# Design review: a nanobody against a DUF2442 domain-containing protein

The target was a DUF2442 domain-containing protein from Flavobacteriaceae.

Target sequence: MNTVVDSNIKINKVFFRDEKVFFDLEDGREIGAPLKWYPKLLNASEKERLNFSISPSGYGVHWKELDEDLSAYGMLHYNQELNTQSR

Starting nanobody, numbered sequentially rather than by an antibody scheme: EVQLLESGGGLVQPGGSLRLSCAASGFTLSRHHMSWVRQAPGKGPEWVSAIYGFSDPTDYADSVKGRFTISRDNSKNTLYLQMNSLRAEDTAVYYCAKGGFSSLDSVSYRGQGTLVTVSS

Folding the sequences together gives this model.
């Protein structure tokens, strides 16, 4: 039953609520982060936010129109300097 | 501006190996999901492999698992695809792509491609 934070945690669903982006994970957890961590998502229309794809194994999410990439690992290990200063 | 430049394609015999390279500019490669997508002549595009940003997990289509290895060298901002045990059905134009997981239409950017031909 020991669980390590694992970069291969599968994302089953992506949704937006209360100015946050959320992932439903395969192990039953729901994790979320403020949209202000991700300016491209913050400034996007609802249509653009919903235009995403989840990778075949569920490890990553890509927004084609926004050119933005998120993962469960990245959300849980958010580094503000890397995410706001480097593209 | 984002640019991706593939290289390393060529003619190889069945069972041979090639390493494809993708030089990236205009963004920090290690922070983004990157993929290889291939398109055989007269066929639709097929996703081959992905490497995910931040933590570098990798993923492969079943048809290439155990034969192909995706990697990147962050100091050179370059993505690689090591292709071993090549088969005739691996013949295709291979595209390096930023984002995307199922087709070239789902990627944000891709290169011009590099042709791999596997033939006796």
């Amino acid at each position: 039953m020991n669980t390590v934070v694992d970069s291969n945690i599968k994302i089953n669903k992506v949704f937006f609520r209360d100015e946050k982006v959320f992932f439903d994970l395969e192990d039953g957890r729901e994790i979320g982060a403020p949209l202000k961590w991700y300016p491209k998502l913050l400034n996007a229309s609802e249509k653009e936010r919903l235009n995403f794809s989840i990778s075949p194994s569920g490890y990553g999410v890509h927004w084609k129109e926004l050119d933005e990439d998120l993962s469960a690992y990245g959300m849980l290990h958010y580094n503000q300097e890397l995410n706001t200063q480097s593209r | 501006e984002v640019q991706l430049l593939e290289s390393g394609g060529g003619l190889v015999q069945p069972g041979g190996s090639l390493r494809l390279s993708c030089a990236a500019s205009g963004f920090t490669l290690s922070r983004h999901h990157m993929s290889w997508v291939r398109q055989a002549p007269g066929k639709g595009p097929e996703w081959v492999s992905a490497i995910y940003g931040f933590s570098d997990p990798t993923d492969y289509a079943d048809s290439v698992k155990g034969r192909f290895t995706i990697s990147r060298d962050n100091s050179k901002n370059t993505l690689y695809l090591q292709m071993n045990s090549l088969r005739a059905e691996d013949t295709a134009v291979y595209y390096c792509a930023k984002g995307g997981f199922s087709s070239l239409d789902s990627v944000s950017y891709r290169g011009q491609g590099t042709l791999v031909t596997v033939s006796s």

All structures and outcomes here were computed, and none was tested experimentally.

## Round 1: Arg31 to Tyr, Tyr52 to Met, Gly99 to Ser

The starting nanobody, the first parent, received one swap in each binding loop. Arg31 in CDR1 had contacted target Leu82 and Ser86. Tyr52 in CDR2 had hydrogen-bonded to target Ser55 and rested against Tyr59 and Gly60, while Gly99 in CDR3 had only grazed target His62 and Asp69.

Predicted affinity was much lower, and the variant could not be placed reliably. Losing the ring and hydroxyl of Tyr52 was one plausible cause among the three swaps.

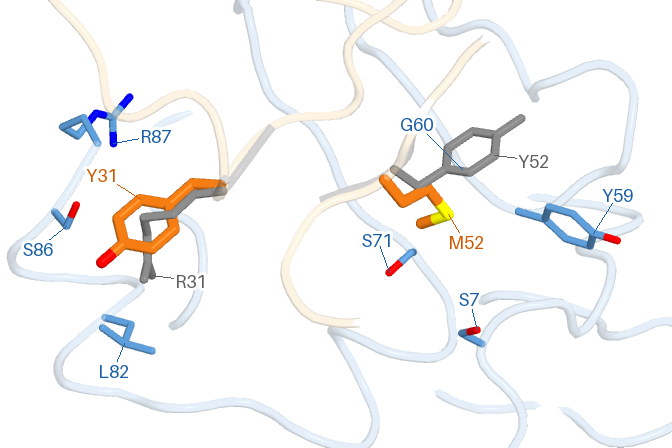
Tyr52 to Met and Arg31 to Tyr on the parent's pose near target Tyr59 and Leu82, with old side chains gray, new ones orange and target residues blue. Dashes in these pictures mark polar contacts in a single prediction; the description keeps to bonds found in a majority of the models.

## Round 2: His32 to Glu, Gly53 to Gln

His32 in CDR1 had hydrogen-bonded to target Asp69, and Gly53 in CDR2 had no regular partner.

The pair was predicted to weaken binding, leaving the parent in place. No dependable pose emerged, but a glutamate beside target Asp69 would probably have been repelled.

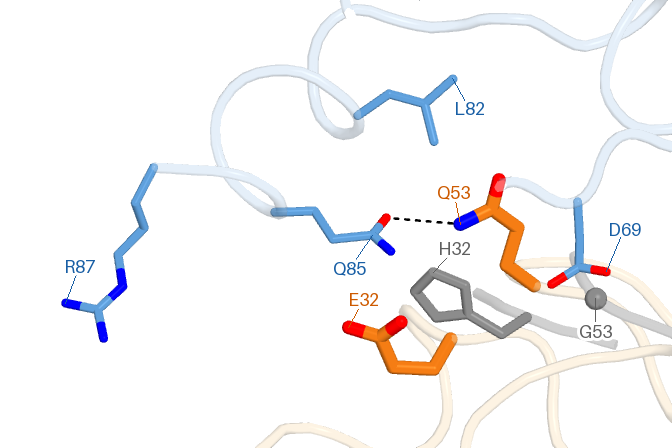
His32 to Glu and Gly53 to Gln, with target Asp69 and Leu82.

## Round 3: Phe27 to Arg, Tyr52 to Phe

Phe27 in CDR1 had made no consistent contact. The swap at Tyr52 kept the ring but removed the hydroxyl that could bond to target Ser55.

The variant was inferior by the score, and its placement was uncertain. The hydroxyl may have mattered, although arginine at position 27 could also have disturbed CDR1.

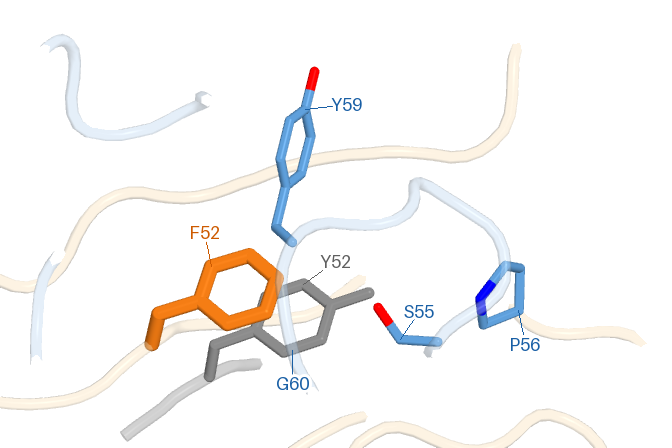
Tyr52 to Phe, with target Ser55, Tyr59 and Gly60.

## Round 4: Pro57 to Ser, Phe101 to Trp

Pro57 in CDR2 had leaned on target Ser7. Phe101 in CDR3 had covered target Ser53, Ser55, Pro56 and Gly60 through His62.

The modelled interface improved, and this variant became the parent. Binder Ser57 hydrogen-bonded to target Asn8 and the Ser7 backbone, while Trp101 bonded to target Ser53 and reached Ile54. A larger ring carrying a hydrogen-bond donor seemed to suit this partly polar patch, though either swap could have supplied the gain.

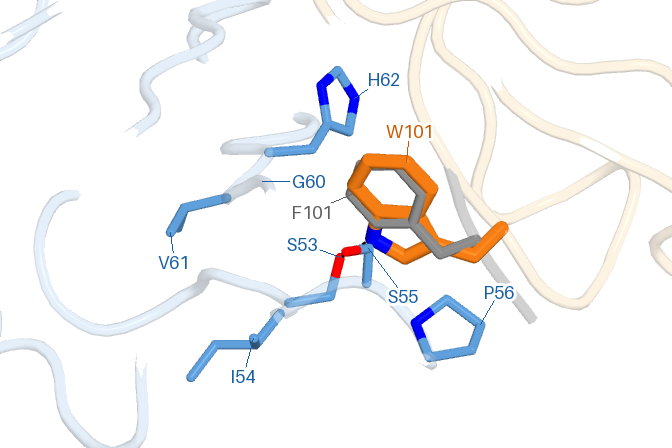
Phe101 to Trp, with target Ser53, Ile54, Pro56 and His62.

## Round 5: Phe54 to Gln, Asp56 to Gly

Both swaps lay in CDR2. In the parent, Phe54 had only brushed target Tyr73, Gly74 and Asn83, and Asp56 had no lasting contact.

Predicted affinity was higher, so both were carried forward. Gln54 settled against target Tyr73 and hydrogen-bonded to Asn83. That bond may have helped, or Gly56, which also lacked a partner, may have eased the loop's turn.

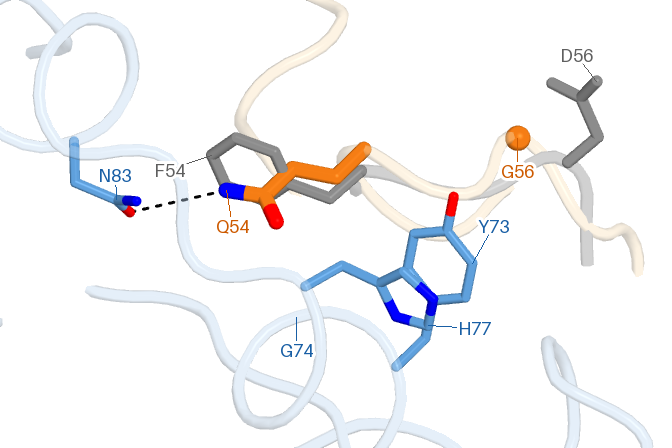
Phe54 to Gln and Asp56 to Gly, with target Tyr73 and Asn83.

## Round 6: Tyr52 to Trp, Thr58 to Leu, Lys98 to Tyr

Tyr52 had bonded to target Ser55, and the backbone of Thr58 in CDR2 to target Asn8. Lys98 in CDR3 had formed a salt bridge with target Asp67.

The combination was predicted to be very harmful and gave no trustworthy pose. Tyrosine could not replace the lysine's charge, and tryptophan may have fitted poorly at position 52.

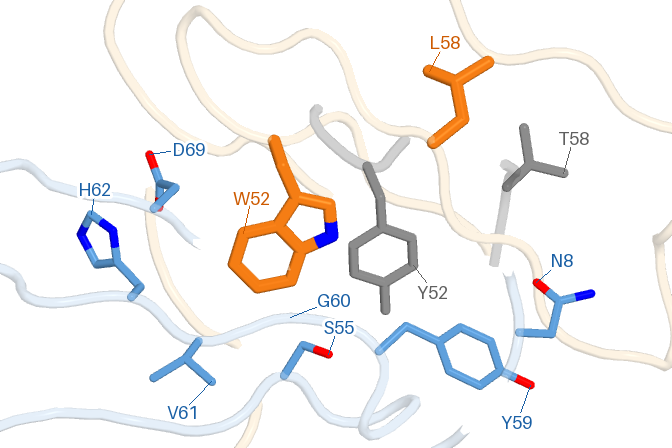
Tyr52 to Trp and Thr58 to Leu, with target Asn8, Ser55 and Tyr59.

## Round 7: Tyr52 to Gln, Ser106 to His

Tyr52 had lain against target Ser55, Tyr59 and Gly60. Ser106 in CDR3 had only skimmed target Ser53, His62 and Lys64.

This variant was far inferior by the score, with its position unresolved. Glutamine could still hydrogen-bond, so the loss hinted that polarity could not substitute for the ring, although His106 might have contributed.

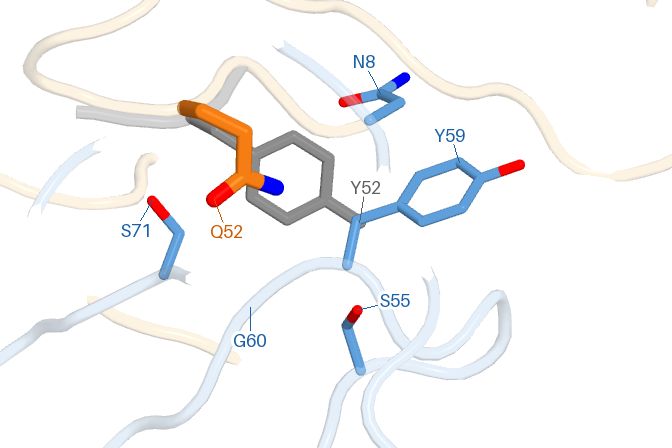
Tyr52 to Gln on the parent's pose, with target Ser55, Tyr59 and Gly60.

## Round 8: Gln54 to Tyr, Ser57 to Pro, Trp101 to Gly

Binder Gln54 and Ser57 had bonded to target Asn83 and Asn8, respectively. Trp101 had spanned the patch around target Pro56 and His62.

The modelled interface deteriorated sharply. Tyr54 met target Leu82 and Pro57 met target Ser7 and Tyr59, neither keeping its predecessor's hydrogen bond. Gly101 scarcely reached target Ser53, and the missing indole was probably the largest cost.

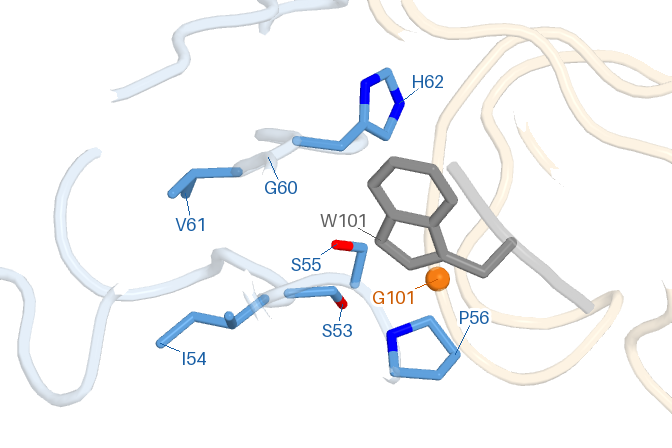
Trp101 to Gly, with target Ser53, Pro56 and His62.

## Round 9: Asp59 to His, Gly99 to His, Gly100 to His

Asp59 in CDR2 had bonded to target Ser57 and touched target Tyr59. Both CDR3 glycines had lightly contacted target His62, with Gly99 also near target Asp69.

The three histidines were predicted to weaken binding greatly, and no clear pose formed. They may have crowded a tight stretch of CDR3 while disrupting the aspartate's bond.

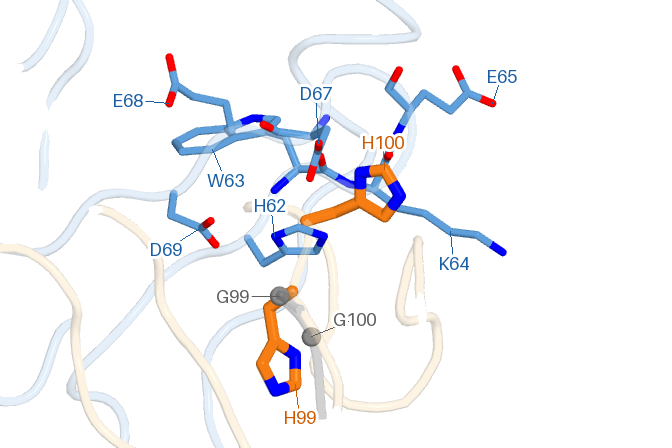
Gly99 to His and Gly100 to His on the parent's pose, with target His62 and Asp69.

## Round 10: Phe27 to Leu, Ser55 to Tyr

Binder Ser55 in CDR2 had rested on target Tyr73, whereas Phe27 had no regular partner.

Predicted affinity was lower. Tyr55 hydrogen-bonded to target Ser71 and lay against Tyr73 and Gly74, but binder Ser108 lost its bond to the target Lys64 backbone. The added contacts did not explain the decline, which might have reflected a shifted fit or poorer support for CDR1.

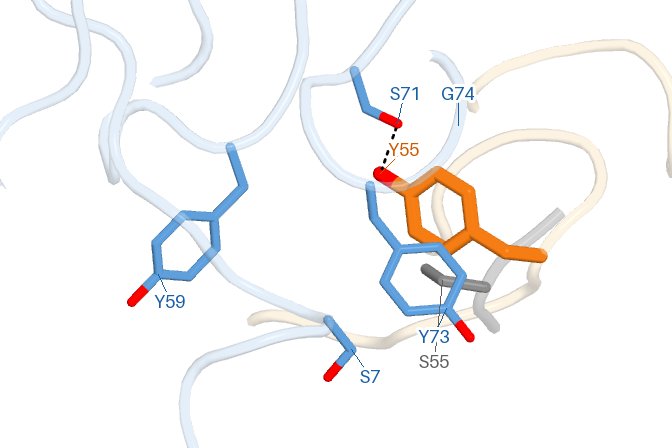
Binder Ser55 to Tyr, with target Ser71, Tyr73 and Gly74.

## Round 11: His33 to Phe, Gln54 to Phe

His33 in CDR1 had hydrogen-bonded to the backbone of target Val61 and Leu70, and through its own backbone to target Asp69. Gln54 had engaged target Tyr73 and Asn83.

The swaps were predicted to be harmful. Phe33 stayed packed but retained only the Asp69 bond, and Phe54 touched target Leu82. Binder His32 and Ser108 also lost bonds to target Asp69 and Lys64, respectively. Nonpolar packing apparently failed to repay the missing hydrogen bonds.

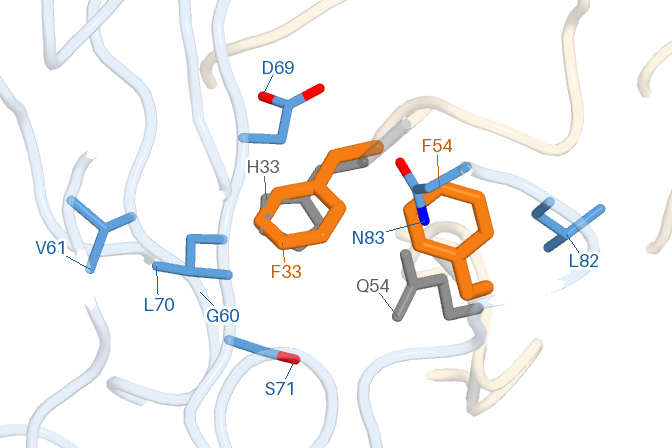
His33 to Phe and Gln54 to Phe, with target Val61, Leu70 and Leu82.

## Round 12: Arg31 to Trp, His33 to Gly, Ser57 to Tyr

Arg31 had bonded to the backbone of target Leu82 and Gln85, His33 to target Val61, Asp69 and Leu70, and binder Ser57 to target Asn8.

By the score, the result was far inferior, and the round 5 design remained the parent. With no reliable pose, the cause was uncertain, but removing three hydrogen-bonding side chains together was a likely one.

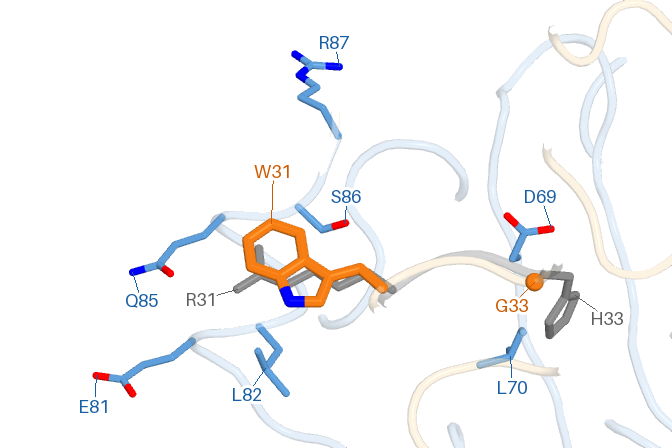
Arg31 to Trp and His33 to Gly on the parent's pose, with target Asp69, Leu70 and Leu82.

## Round 13: His32 to Arg, Gly53 to Gln, Gln54 to Phe

His32 had bonded to target Asp69 and Ser86, Gly53 had no consistent contact, and Gln54 had engaged target Tyr73 and Asn83.

Together the swaps were predicted to strengthen binding, and all entered the parent. Arg32 formed salt bridges with target Asp67 and Asp69, despite the nearby positive charge of target Lys40. Gln53 packed along target Asp69 through Ser71, bonding to that strand's backbone and the serine side chain. Phe54 lay on target Tyr73 and Gly74.

Charge pairing and the new strand bonds probably drove the gain. Gln53 had also appeared in round 2 alongside Glu32, which suggested that an unfavorable companion could mask a useful swap.

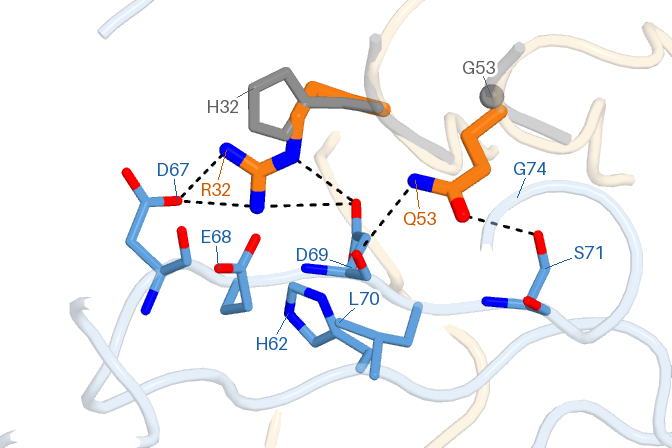
His32 to Arg and Gly53 to Gln, with target Asp67, Asp69 and Ser71.

## Round 14: His33 to Leu, Asp59 to Leu

His33 had bonded to the backbone of target Val61 and Leu70, and Asp59 to both the backbone and side chain of target Ser57.

Predicted affinity was far lower, with no convincing placement. Leucine side chains could make none of those bonds, a likely reason for the drop.

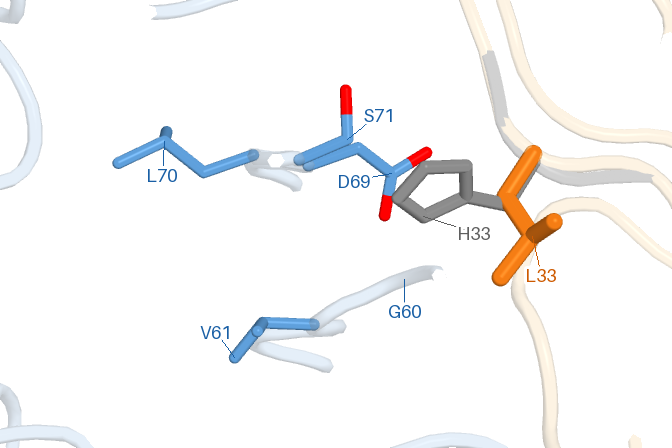
His33 to Leu on the parent's pose, with target Val61, Asp69 and Leu70.

## Round 15: Tyr52 to Ser, Gln53 to Asn, Ser102 to Gly

Tyr52 had contacted target Ser55, Tyr59 and Gly60, and Gln53 the target strand from Asp69 to Ser71. Ser102 in CDR3 had grazed target Ser53.

Shortening all three was predicted to be very harmful and left the pose undefined. The smaller CDR2 side chains may have fallen short of their partners.

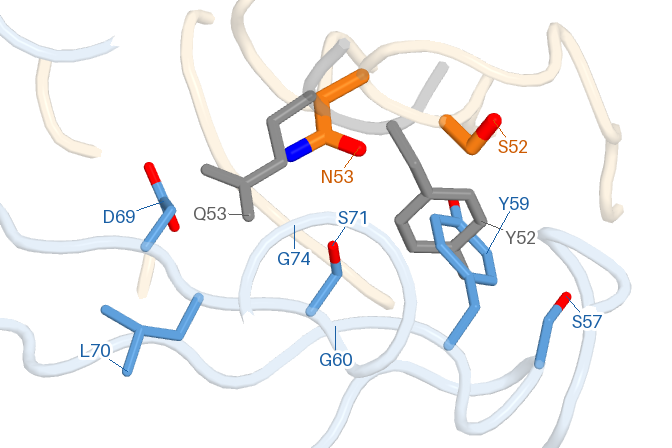
Gln53 to Asn and Tyr52 to Ser, with target Tyr59, Asp69 and Ser71.

## Round 16: Arg32 to His, Trp101 to Phe

These swaps restored two starting residues. Arg32 had paired with target Asp67 and Asp69, and Trp101 had bonded to target Ser53.

The modelled interface deteriorated markedly. His32 offered a hydrogen bond to target Asp69 but no salt bridges, and Phe101 kept most of the packing without the Ser53 bond. At least one of Arg32 and Trp101 therefore appeared important, probably through those polar interactions.

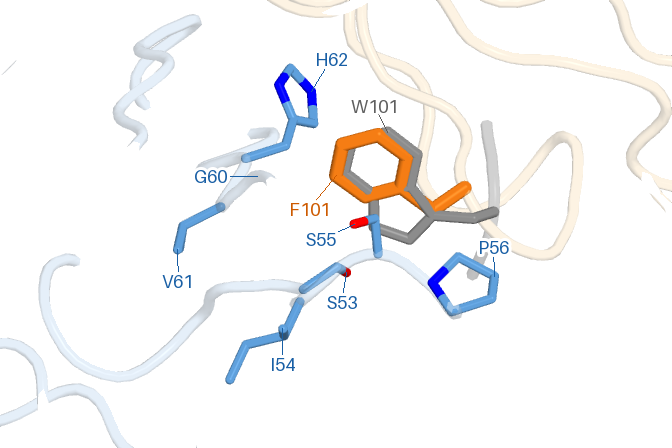
Trp101 to Phe, with target Ser53, Ile54 and His62.

## Round 17: Gln53 to Ser, Ser55 to Gly, Trp101 to Gly

Gln53 had bonded to target Asp69 and Ser71, binder Ser55 had touched target Ser7 and Tyr73, and Trp101 had covered the patch around target Pro56.

The swaps were predicted to weaken binding severely. All three replacements largely lost touch with the target, and binder His33 lost its bond to target Val61. New packing elsewhere, including binder Ser102 on target Pro56, apparently could not compensate.

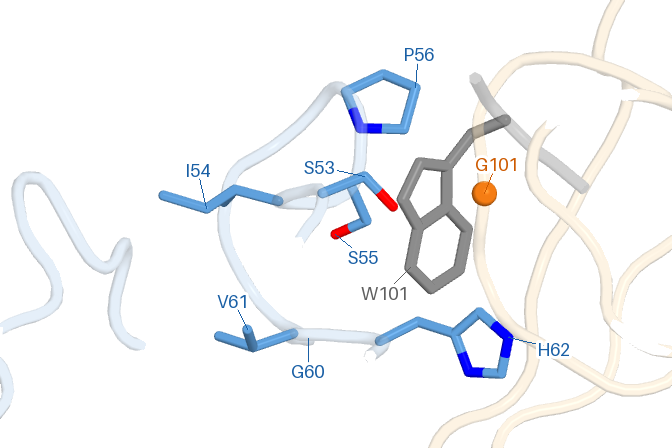
Trp101 to Gly, with target Ser53, Pro56 and Gly60.

## Round 18: Arg32 to His, Gln53 to Gly, Trp101 to Phe

Three positions reverted to their starting residues. Arg32 and Gln53 had held the target strand from Asp67 to Ser71, and Trp101 had bonded to target Ser53.

Predicted affinity was much lower. His32 bonded only to target Asp69, Gly53 had no regular contact, and Phe101 packed without a hydrogen bond. As in round 16, lost polar interactions were the likely cause.

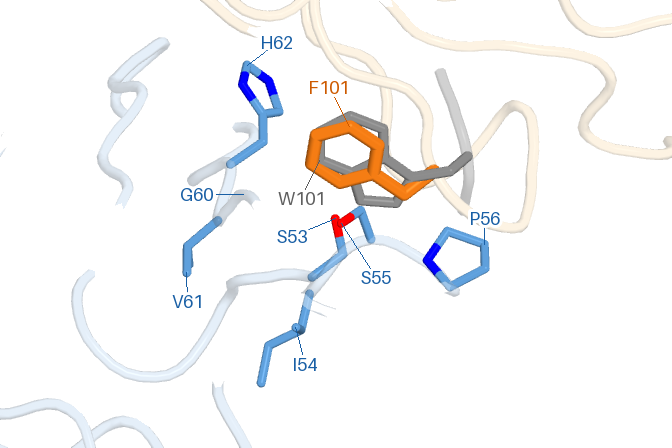
Trp101 to Phe, with target Ser53, Val61 and His62.

## Round 19: Thr28 to Gly, Asp105 to Glu

Thr28 in CDR1 had no lasting contact, and Asp105 in CDR3 had only brushed target Ser53, His62 and Lys64.

The variant was inferior by the score and was not kept. The Glu105 backbone bonded to target Lys64, and Trp101 gained packing on target Val61. These contacts did not account for the loss, though Gly28 might have loosened CDR1.

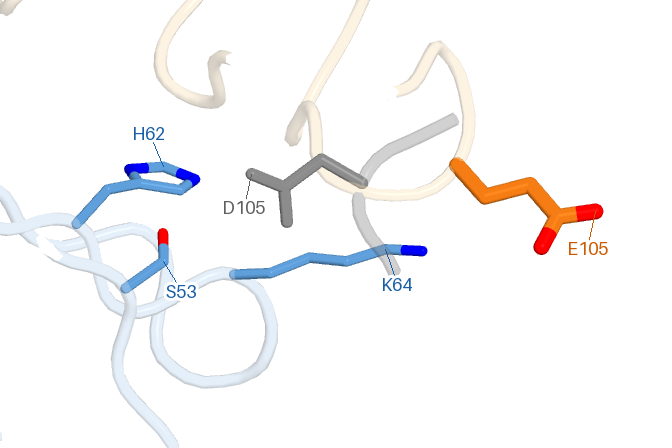
Asp105 to Glu, with target Ser53, His62 and Lys64.

## The resulting design and what the predictions favored

The round 13 design was the best overall, and far superior to the start by the score. It carried His32 to Arg, Gly53 to Gln, Asp56 to Gly, Pro57 to Ser and Phe101 to Trp, with position 54 back at phenylalanine.

Final sequence: EVQLLESGGGLVQPGGSLRLSCAASGFTLSRRHMSWVRQAPGKGPEWVSAIYQFSGSTDYADSVKGRFTISRDNSKNTLYLQMNSLRAEDTAVYYCAKGGWSSLDSVSYRGQGTLVTVSS

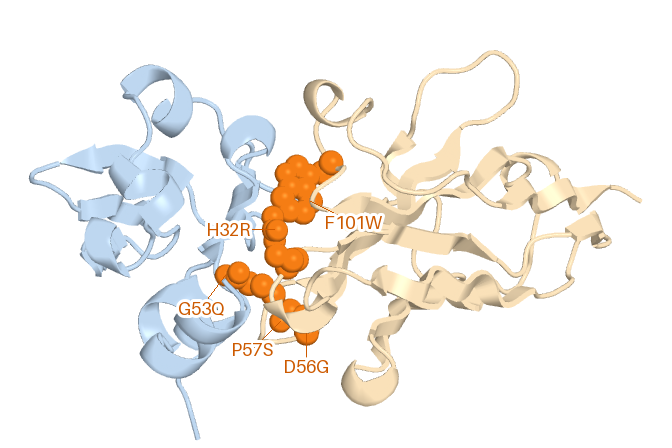
The final complex, with the target pale blue, the binder pale orange and side chains that differed from the start as orange spheres.

The predictions favored polar partners for the target strand from Asp67 to Ser71. Binder Arg32 and Lys98 supplied positive charge, while His33 and Gln53 hydrogen-bonded to its backbone. Against the target stretch from Ser53 to His62, they favored aromatic side chains that could also hydrogen-bond, namely binder Tyr52 and Trp101. Around these, binder Arg31, Trp47, Phe54, Ser57 and Asp59 met target Leu82, Pro56, Tyr73, Asn8 and Ser57, respectively.

Because swaps always came in groups, each preference remained an inference. Within that limit, the predictions argued against replacing binder Tyr52, shrinking positions 53 or 101, placing an acid at 32, removing the polar side chains at 33 or 59, and adding bulk at 99 and 100.